# Nanobody mutations against a DUF2188 domain-containing protein

The target is a DUF2188 domain-containing protein from Actinomycetes.

Target sequence: MPNGDVHTVHRDGTWLNEVEGQHAPLDGTFDRKDDAVAAGRKDADARGVEHVIHGLDGQIHEKNSHGHDPRNVPG

Starting nanobody, numbered sequentially along the chain: QLQLVESGGGLVQAGGSMRLSCAASGSISNQGMGWHRQAPGKQRELVAAIAKHDTYYDDSVKGRFTISRDNTKNTVYLQMNSLKVEDTAVYYCARYQSSHYGSRTYWGQGTQVTVSS

Backbone model:
């Protein structure tokens, strides 16, 4: 099965990480965005997938490549 | 249903200040809230957003605008200083709802801000 990307999102007053194609979010909720991003980055790196960071408005604000293909890293 | 009502807009000279308010009909504690604006002929754009411990500002307003909230009044504010003619727009309050299956934004009716030179 291909691994899904890790998404850091804001829900109902907390930040958390979700994996594409998985029913349950990753363990942990975070009061601060930076803490959720750090956890999500670690998970995405371990999985070899991209880390997608959403703003409070639900739009993608940042995308970090942690996959095995170097061409996924912009610039 | 959650309702958002903006107020505080009007006419102001460039360099002036104005404070917008957004009253919510229900609790906004720790919810993602924001201000967007739409100038004539342009797309609506995010100006500032706030959650429990986080704020966001568009680069065009950093240092001039401050978003804040008062959870006891269920109200979000936008303090706008050093106003420029290009800040002229209808300003909309927003509440964000994000889930695994997508996102939804609840909008207010908007309040006009006009900055004259």
């Amino acid at each position: 099965m291909p691994n899904g990307d890790v998404h850091t999102v804001h829900r109902d007053g907390t930040w958390l990480n979700e994996v594409e194609g998985q029913h349950a979010p990753l363990d942990g909720t975070f009061d601060r965005k930076d803490d959720a991003v750090a956890a999500g980055r670690k998970d995405a790196d371990a999985r070899g997938v991209e880390h997608v960071i959403h703003g409070l408005d639900g739009q993608i604000h940042e995308k970090n490549s942690h996959g095995h293909d170097p061409r996924n890293v912009p610039g | 249903q959650l309702q958002l009502v903006e107020s505080g807009g009007g006419l102001v000279q460039a360099g002036g200040s104005m404070r917008l308010s957004c009253a919510a009909s229900g609790s906004i504690s720790n919810q993602g809230m924001g201000w967007h604006r739409q100038a004539p002929g342009k797309q609506r754009e995010l100006v500032a957003a706030i959650a429990k411990h986080d704020t966001y500002y568009d680069d065009s307003v950093k240092g001039r605008f401050t978003i804040s909230r008062d959870n006891t009044k269920n109200t979000v504010y936008l303090q706008m200083n050093s106003l420029k003619v290009e800040d002229t727009a209808v300003y909309y309050c927003a509440r964000y709802q994000s889930s695994h299956y997508g996102s939804r934004t609840y909008w207010g009716q908007g309040t006009q801000v006009t900055v004259s030179s």

Every structure and every effect on binding described here comes from computation, not from experiment.

## Round 1: Y56L/S103L

Carrying Y56L/S103L, the binder is predicted to bind worse than the starting design, which remains the current lead. Binder Y56 in CDR2 rests against target H61, while S103 in CDR3 only grazes target G58. Neither leucine can be placed reliably, so the contacts do not reveal which mutation is responsible.

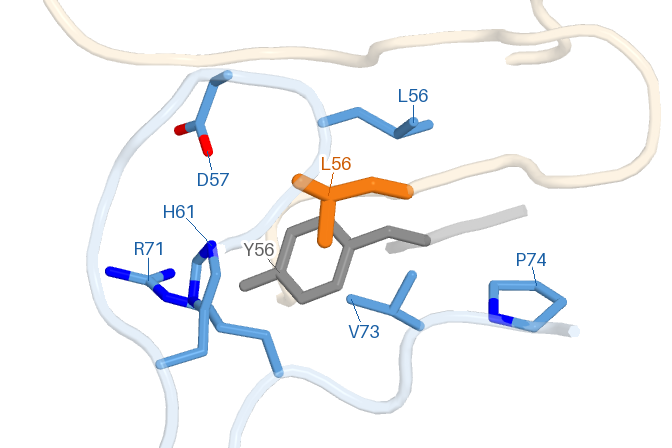
Binder Y56L with target L56, D57 and H61, showing the old side chain in gray, the new one in orange and target residues in blue. Dashes in these pictures mark polar contacts in a single prediction; the description keeps to bonds found in a majority of the models.

## Round 2: S99W

The S99W variant is predicted to be on par with the current lead and is not kept. In CDR3, a glancing contact with target R11 becomes a hydrogen bond from the binder's backbone, and neighboring loop residues pick up target H7, H10 and Q22. Additional contacts in a model need not mean a better design.

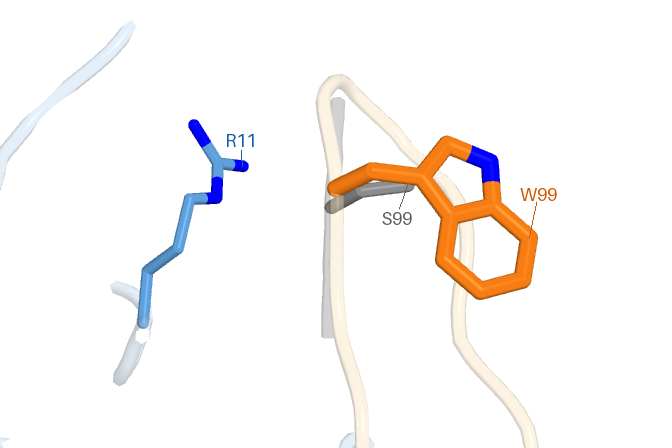
Binder S99W beside target R11.

## Round 3: N30H/T105P

Introduced into the binder, N30H/T105P lowers the predicted affinity, and the pair is dropped. N30 in CDR1 lightly touches target H10 and G13, and T105 in CDR3 brushes target D57. The placement of both replacements is uncertain. Proline may constrain the base of CDR3, but its effect cannot be separated from that of the histidine.

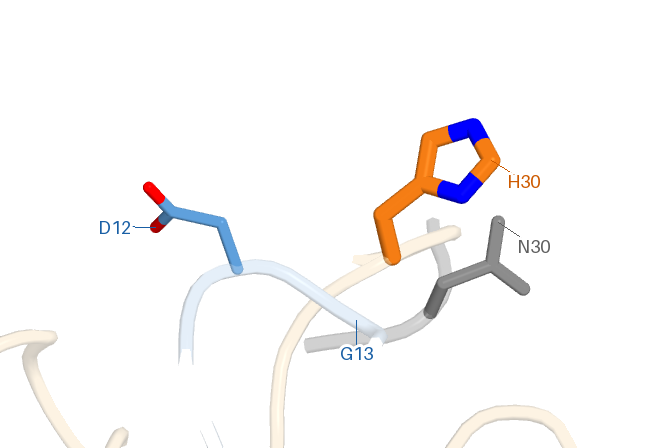
Binder N30H near target D12 and G13.

## Round 4: I50E

For I50E, the computed call is no real difference, so isoleucine stays. This CDR2 residue has only marginal contact with target L56, which may explain why a charge is tolerated, although the model leaves the glutamate's position unresolved.

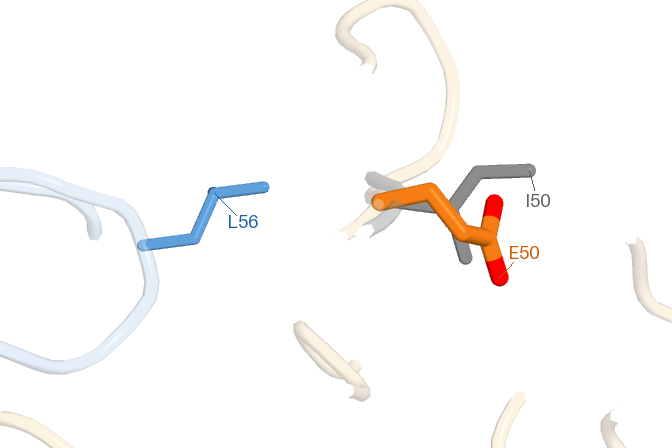
Binder I50E near target L56.

## Round 5: H53G

I'd call H53G a predicted loser for binding, and the current lead stands. The CDR2 histidine lies against target D31 and R32, while the glycine has no dependable modelled position. Removing the ring plausibly costs packing surface and makes the loop more flexible.

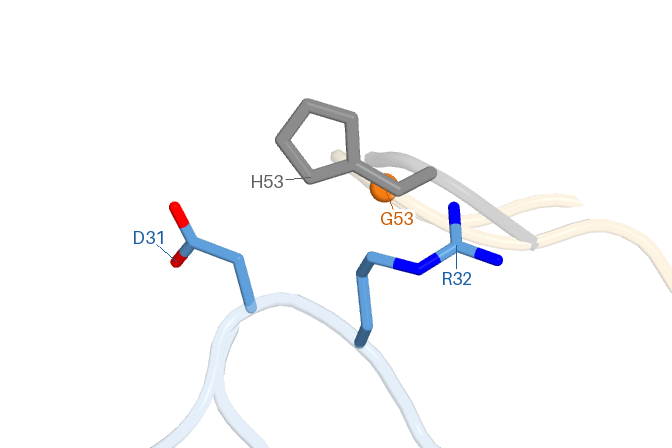
Binder H53G with target D31 and R32.

## Round 6: G32A

Relative to the current lead, the predicted outcome for G32A is a gain, and the mutation is carried forward. Glycine in CDR1 scarcely reaches target H10, whereas alanine sets its methyl group against target L56. Elsewhere, binder S98 gains a hydrogen bond to the backbone of target H10, and binder H53 loses its packing with target R32. A small nonpolar group probably helps by filling space beside the target's leucine.

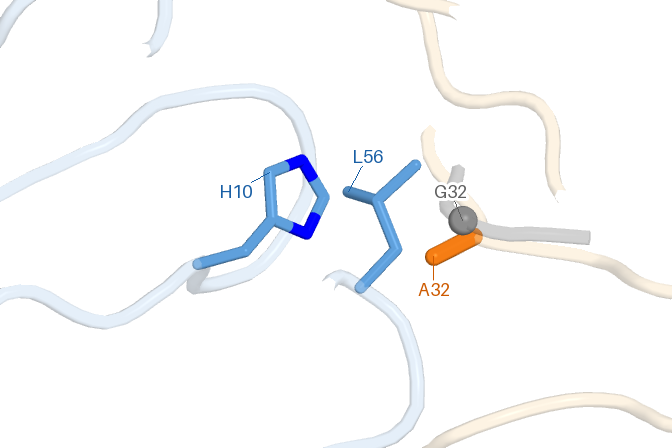
Binder G32A with target H10 and L56.

## Round 7: H100Y

With H100Y, the binder is expected to bind much like the current lead, so histidine is retained. This CDR3 histidine skims target R11, E18, Q22 and H23, and tyrosine settles more firmly on the last two. Binder S98 also trades its hydrogen bond with target H10 for one with R11. The rearrangement brings no evident net benefit.

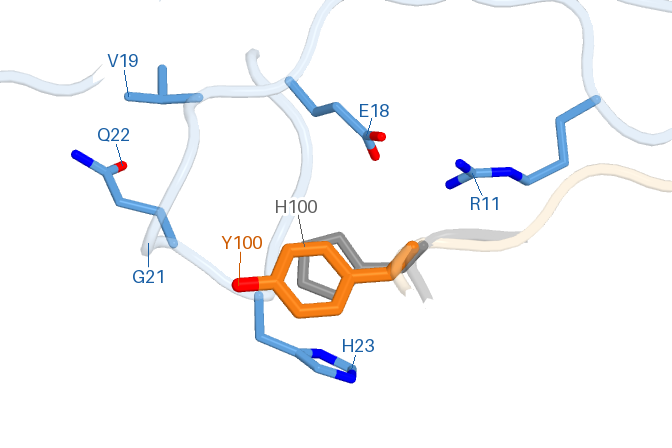
Binder H100Y among target R11, E18, Q22 and H23.

## Round 8: Y56E

The Y56E variant is predicted to bind more tightly and becomes the current lead, with G32A retained. Tyrosine rests on target H61. Glutamate instead forms a salt bridge with target K33, lies against target G55 and L56, and hydrogen bonds to that leucine's backbone.

A carboxylate suits a site offering both a positive charge and a backbone donor. These gains apparently outweigh the nearby negative charge of target D57 and the loss of packing between binder framework residue L46 and that aspartate.

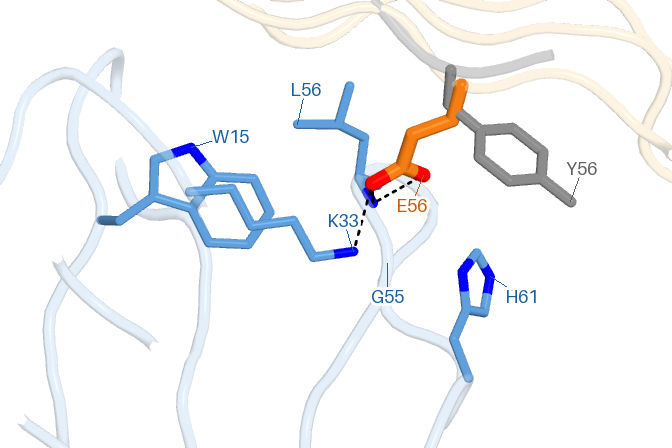
Binder Y56E with target K33, G55, L56 and H61.

## Round 9: N30S/H100Y

Introducing N30S/H100Y leaves the predicted affinity about the same, and neither mutation is adopted. Binder position 30 keeps its hydrogen bond with target G13, which joins the two backbones and so needs no particular side chain. At binder position 100, tyrosine preserves the packing with target H23 and adds a hydrogen bond to it, without a discernible advantage for the pair.

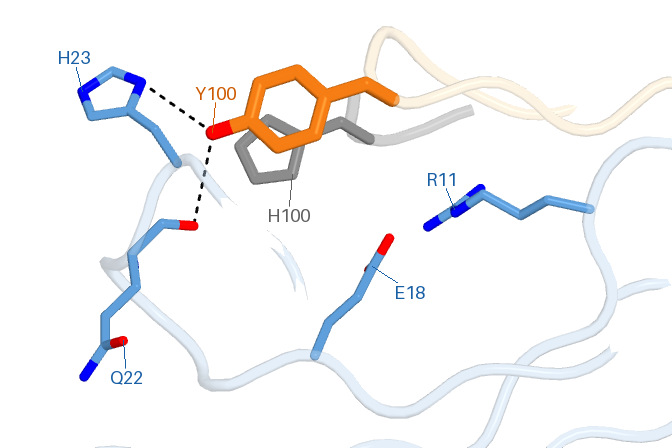
Binder H100Y near target R11, E18, Q22 and H23.

## Round 10: D54Y

The call on D54Y is weaker predicted binding, so aspartate stays. In CDR2, D54 sits against target W15 and K33, hydrogen bonding to the tryptophan and to the lysine's backbone. Tyrosine keeps the packing, reaches target L56 and makes its own hydrogen bond to K33, but the original bonds disappear. So do the salt bridge from binder E56 and the packing of binder S98 with target R11. The bulky ring seems to disrupt a polar network that suits a short carboxylate.

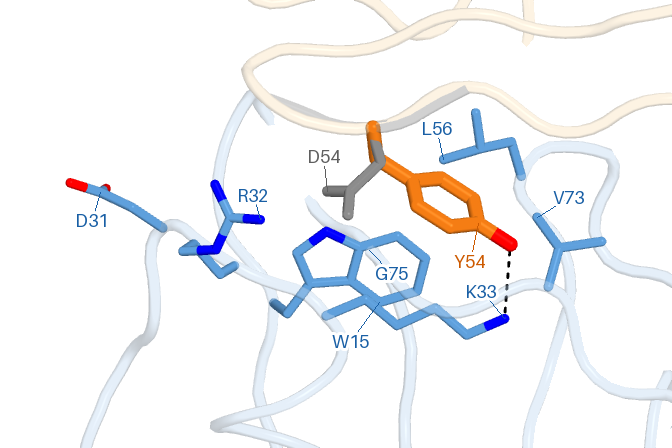
Binder D54Y with target W15, K33 and L56.

## Round 11: H53Y/Y96T

I'd call H53Y/Y96T a predicted winner by a wide margin, and both mutations join G32A/Y56E in the current lead. Binder Y53 covers target D31 and R32, as histidine does. In CDR3, Y96 touches target L56 and D57, while the smaller threonine keeps only D57.

CDR1 gains packing, with binder N30, Q31 and A32 meeting target G13, D12 and H10, respectively. Binder N30 loses its backbone bond to target G13, and binder S98 gives up some contact with target R11. Less bulk at position 96 may let the loops seat better, or the larger ring at 53 may fit better, but neither mutation is tested alone.

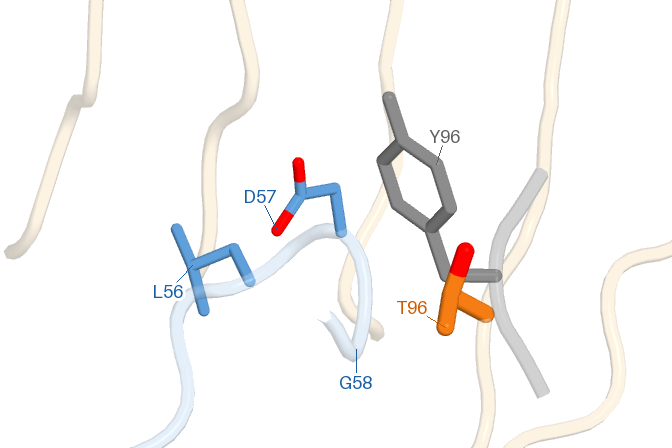
Binder Y96T beside target L56, D57 and G58.

## Round 12: Q31E/S99T

Carrying Q31E/S99T, the binder is predicted to bind worse than the current lead, and the pair is set aside. Binder Q31 leans on target D12, whereas glutamate merely brushes target H10, and binder N30, A32 and K52 also lose packing. Binder position 99 stays in light contact with target R11 and E18. Repulsion between the new glutamate and target D12 is a plausible cause, though the threonine may contribute.

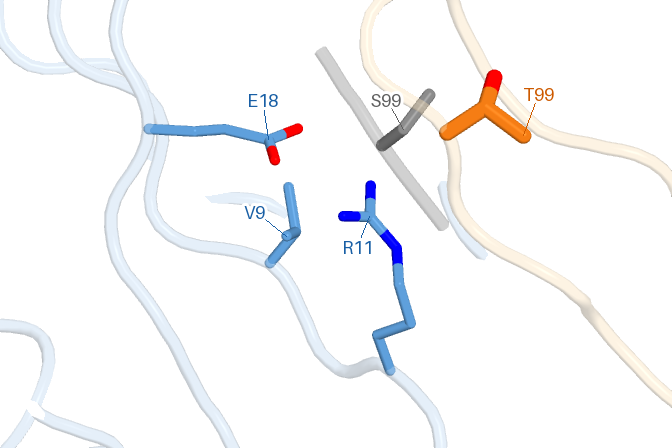
Binder S99T near target V9, R11 and E18.

## Round 13: S98P/S99G

The S98P/S99G variant is predicted to bind far more loosely and is rejected. Binder S98 lies against target V9 and uses its backbone to hydrogen bond with target H10 and R11. Proline only rests against R11, glycine at 99 hardly touches it, and the CDR1 contacts rearrange. Proline lacks an amide hydrogen and restricts the backbone, while glycine loosens it, so either could upset the pairing with the target's strand.

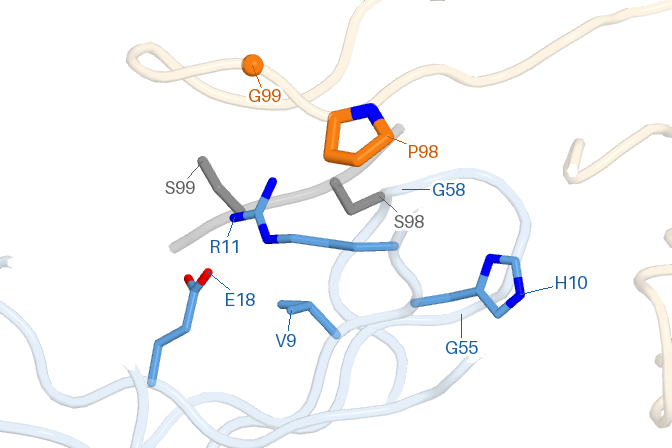
Binder S98P/S99G with target V9, H10 and R11.

## Round 14: H100R

Placed in the current lead, H100R roughly conserves the predicted affinity and is not taken forward. Histidine here contacts target H7, E18 and E20, with hydrogen bonds to E18. Arginine forms a salt bridge with target E18 and bonds to the backbone of target V19 and Q22, but leaves E20. The cost of desolvating and ordering a long, charged side chain may cancel these gains.

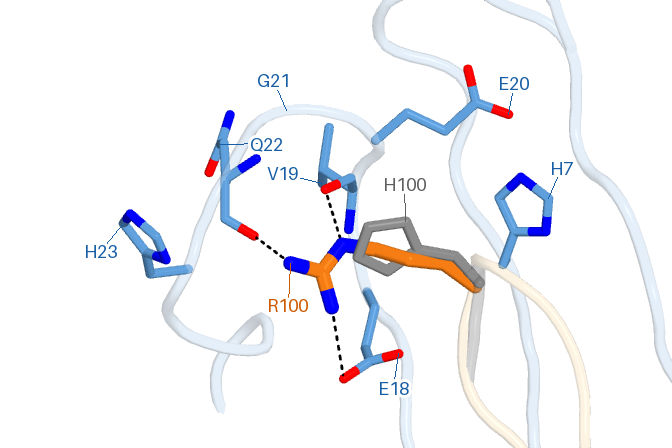
Binder H100R among target H7, E18, V19, E20 and Q22.

## Round 15: I50V

For I50V, the prediction is essentially no difference, and the current lead is unchanged. Valine, like isoleucine, only grazes target L56, while binder Q97 gains contact with target D12. Together with I50E, this suggests that the side chain at position 50 contributes little to the interface.

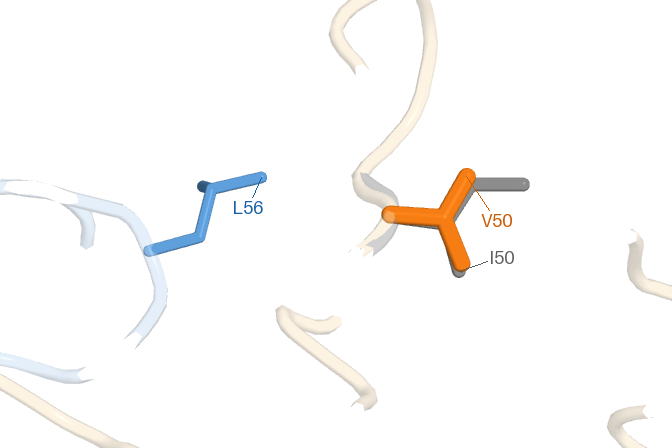
Binder I50V near target L56.

## Round 16: A32D

Against the current lead, the predicted outcome for A32D is a large loss, so alanine stays. Alanine nestles against target H10 and L56. Aspartate keeps H10 and hydrogen bonds to it but loses the leucine. Binder K52 also loses its salt bridge with target D31, although binder D54 gains one with target R32. Burying a charge where a methyl group fits probably costs more than the new bonds return.

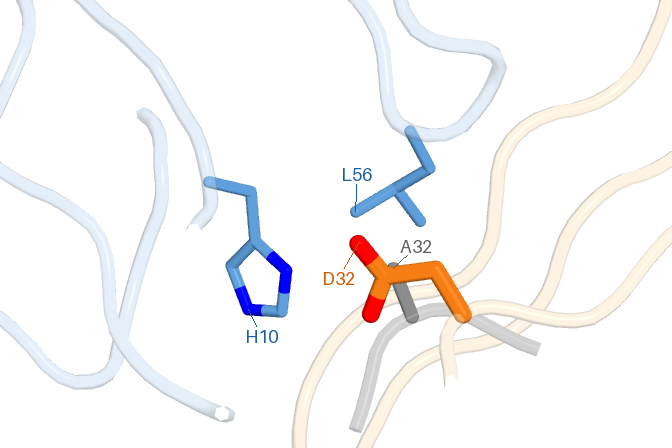
Binder A32D with target H10 and L56.

## Round 17: S98Y

I'd call S98Y a heavy loser in predicted binding, and it is discarded. Tyrosine keeps the contact with target V9 and the bond to R11, and it reaches target H54. However, the backbone pairing with target H10 disappears, along with packing by binder N30, Q31 and A32. The same losses accompany S98P/S99G, suggesting that a small serine lets CDR3 and CDR1 seat together.

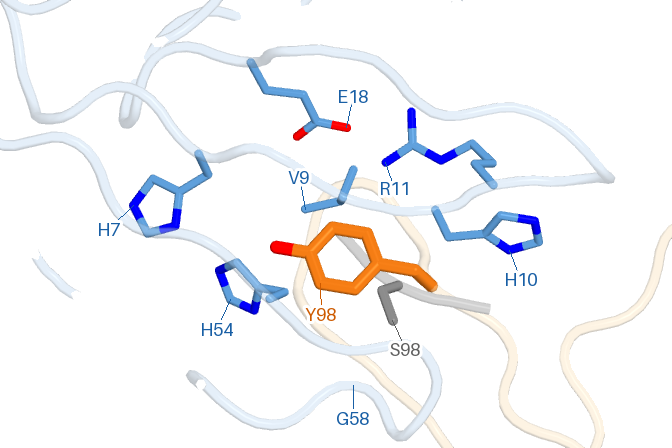
Binder S98Y with target V9, H10, R11 and H54.

## The final design: G32A/H53Y/Y56E/Y96T

The best design overall is the lead from round 11, which is predicted to bind far better than the start and has a confidently modelled interface.

Final sequence: QLQLVESGGGLVQAGGSMRLSCAASGSISNQAMGWHRQAPGKQRELVAAIAKYDTEYDDSVKGRFTISRDNTKNTVYLQMNSLKVEDTAVYYCARTQSSHYGSRTYWGQGTQVTVSS

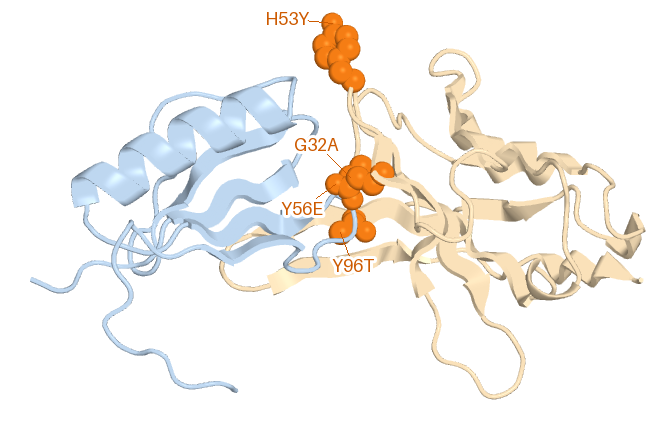
The whole final complex, with the target in pale blue, the binder in pale orange and the G32A/H53Y/Y56E/Y96T side chains as orange spheres.

## What this target wants from a binder

In CDR2, the predictions favor acidic side chains around target K33. Binder D54 bonds to that lysine's backbone and to target W15, while binder E56 pairs with its charge. Nearby, binder K52 forms a salt bridge with target D31, and a ring at binder position 53 covers target D31 and R32. Tyrosine there does best in combination with threonine at 96.

The models also favor a small nonpolar residue at binder position 32, against target H10 and L56, and serine at 98, whose backbone pairs with the target's strand. Binder positions 50 and 100 tolerate the replacements tried, and 99 accepts tryptophan, all without predicted gain.

The changes to avoid in the binder are aspartate at 32, glycine at 53 and a bulky ring at 54 or 98. Y56L/S103L, N30H/T105P, Q31E/S99T and especially S98P/S99G are disfavored as pairs. Overall, the predictions favor close fit and well-placed polar groups over simply adding contacts.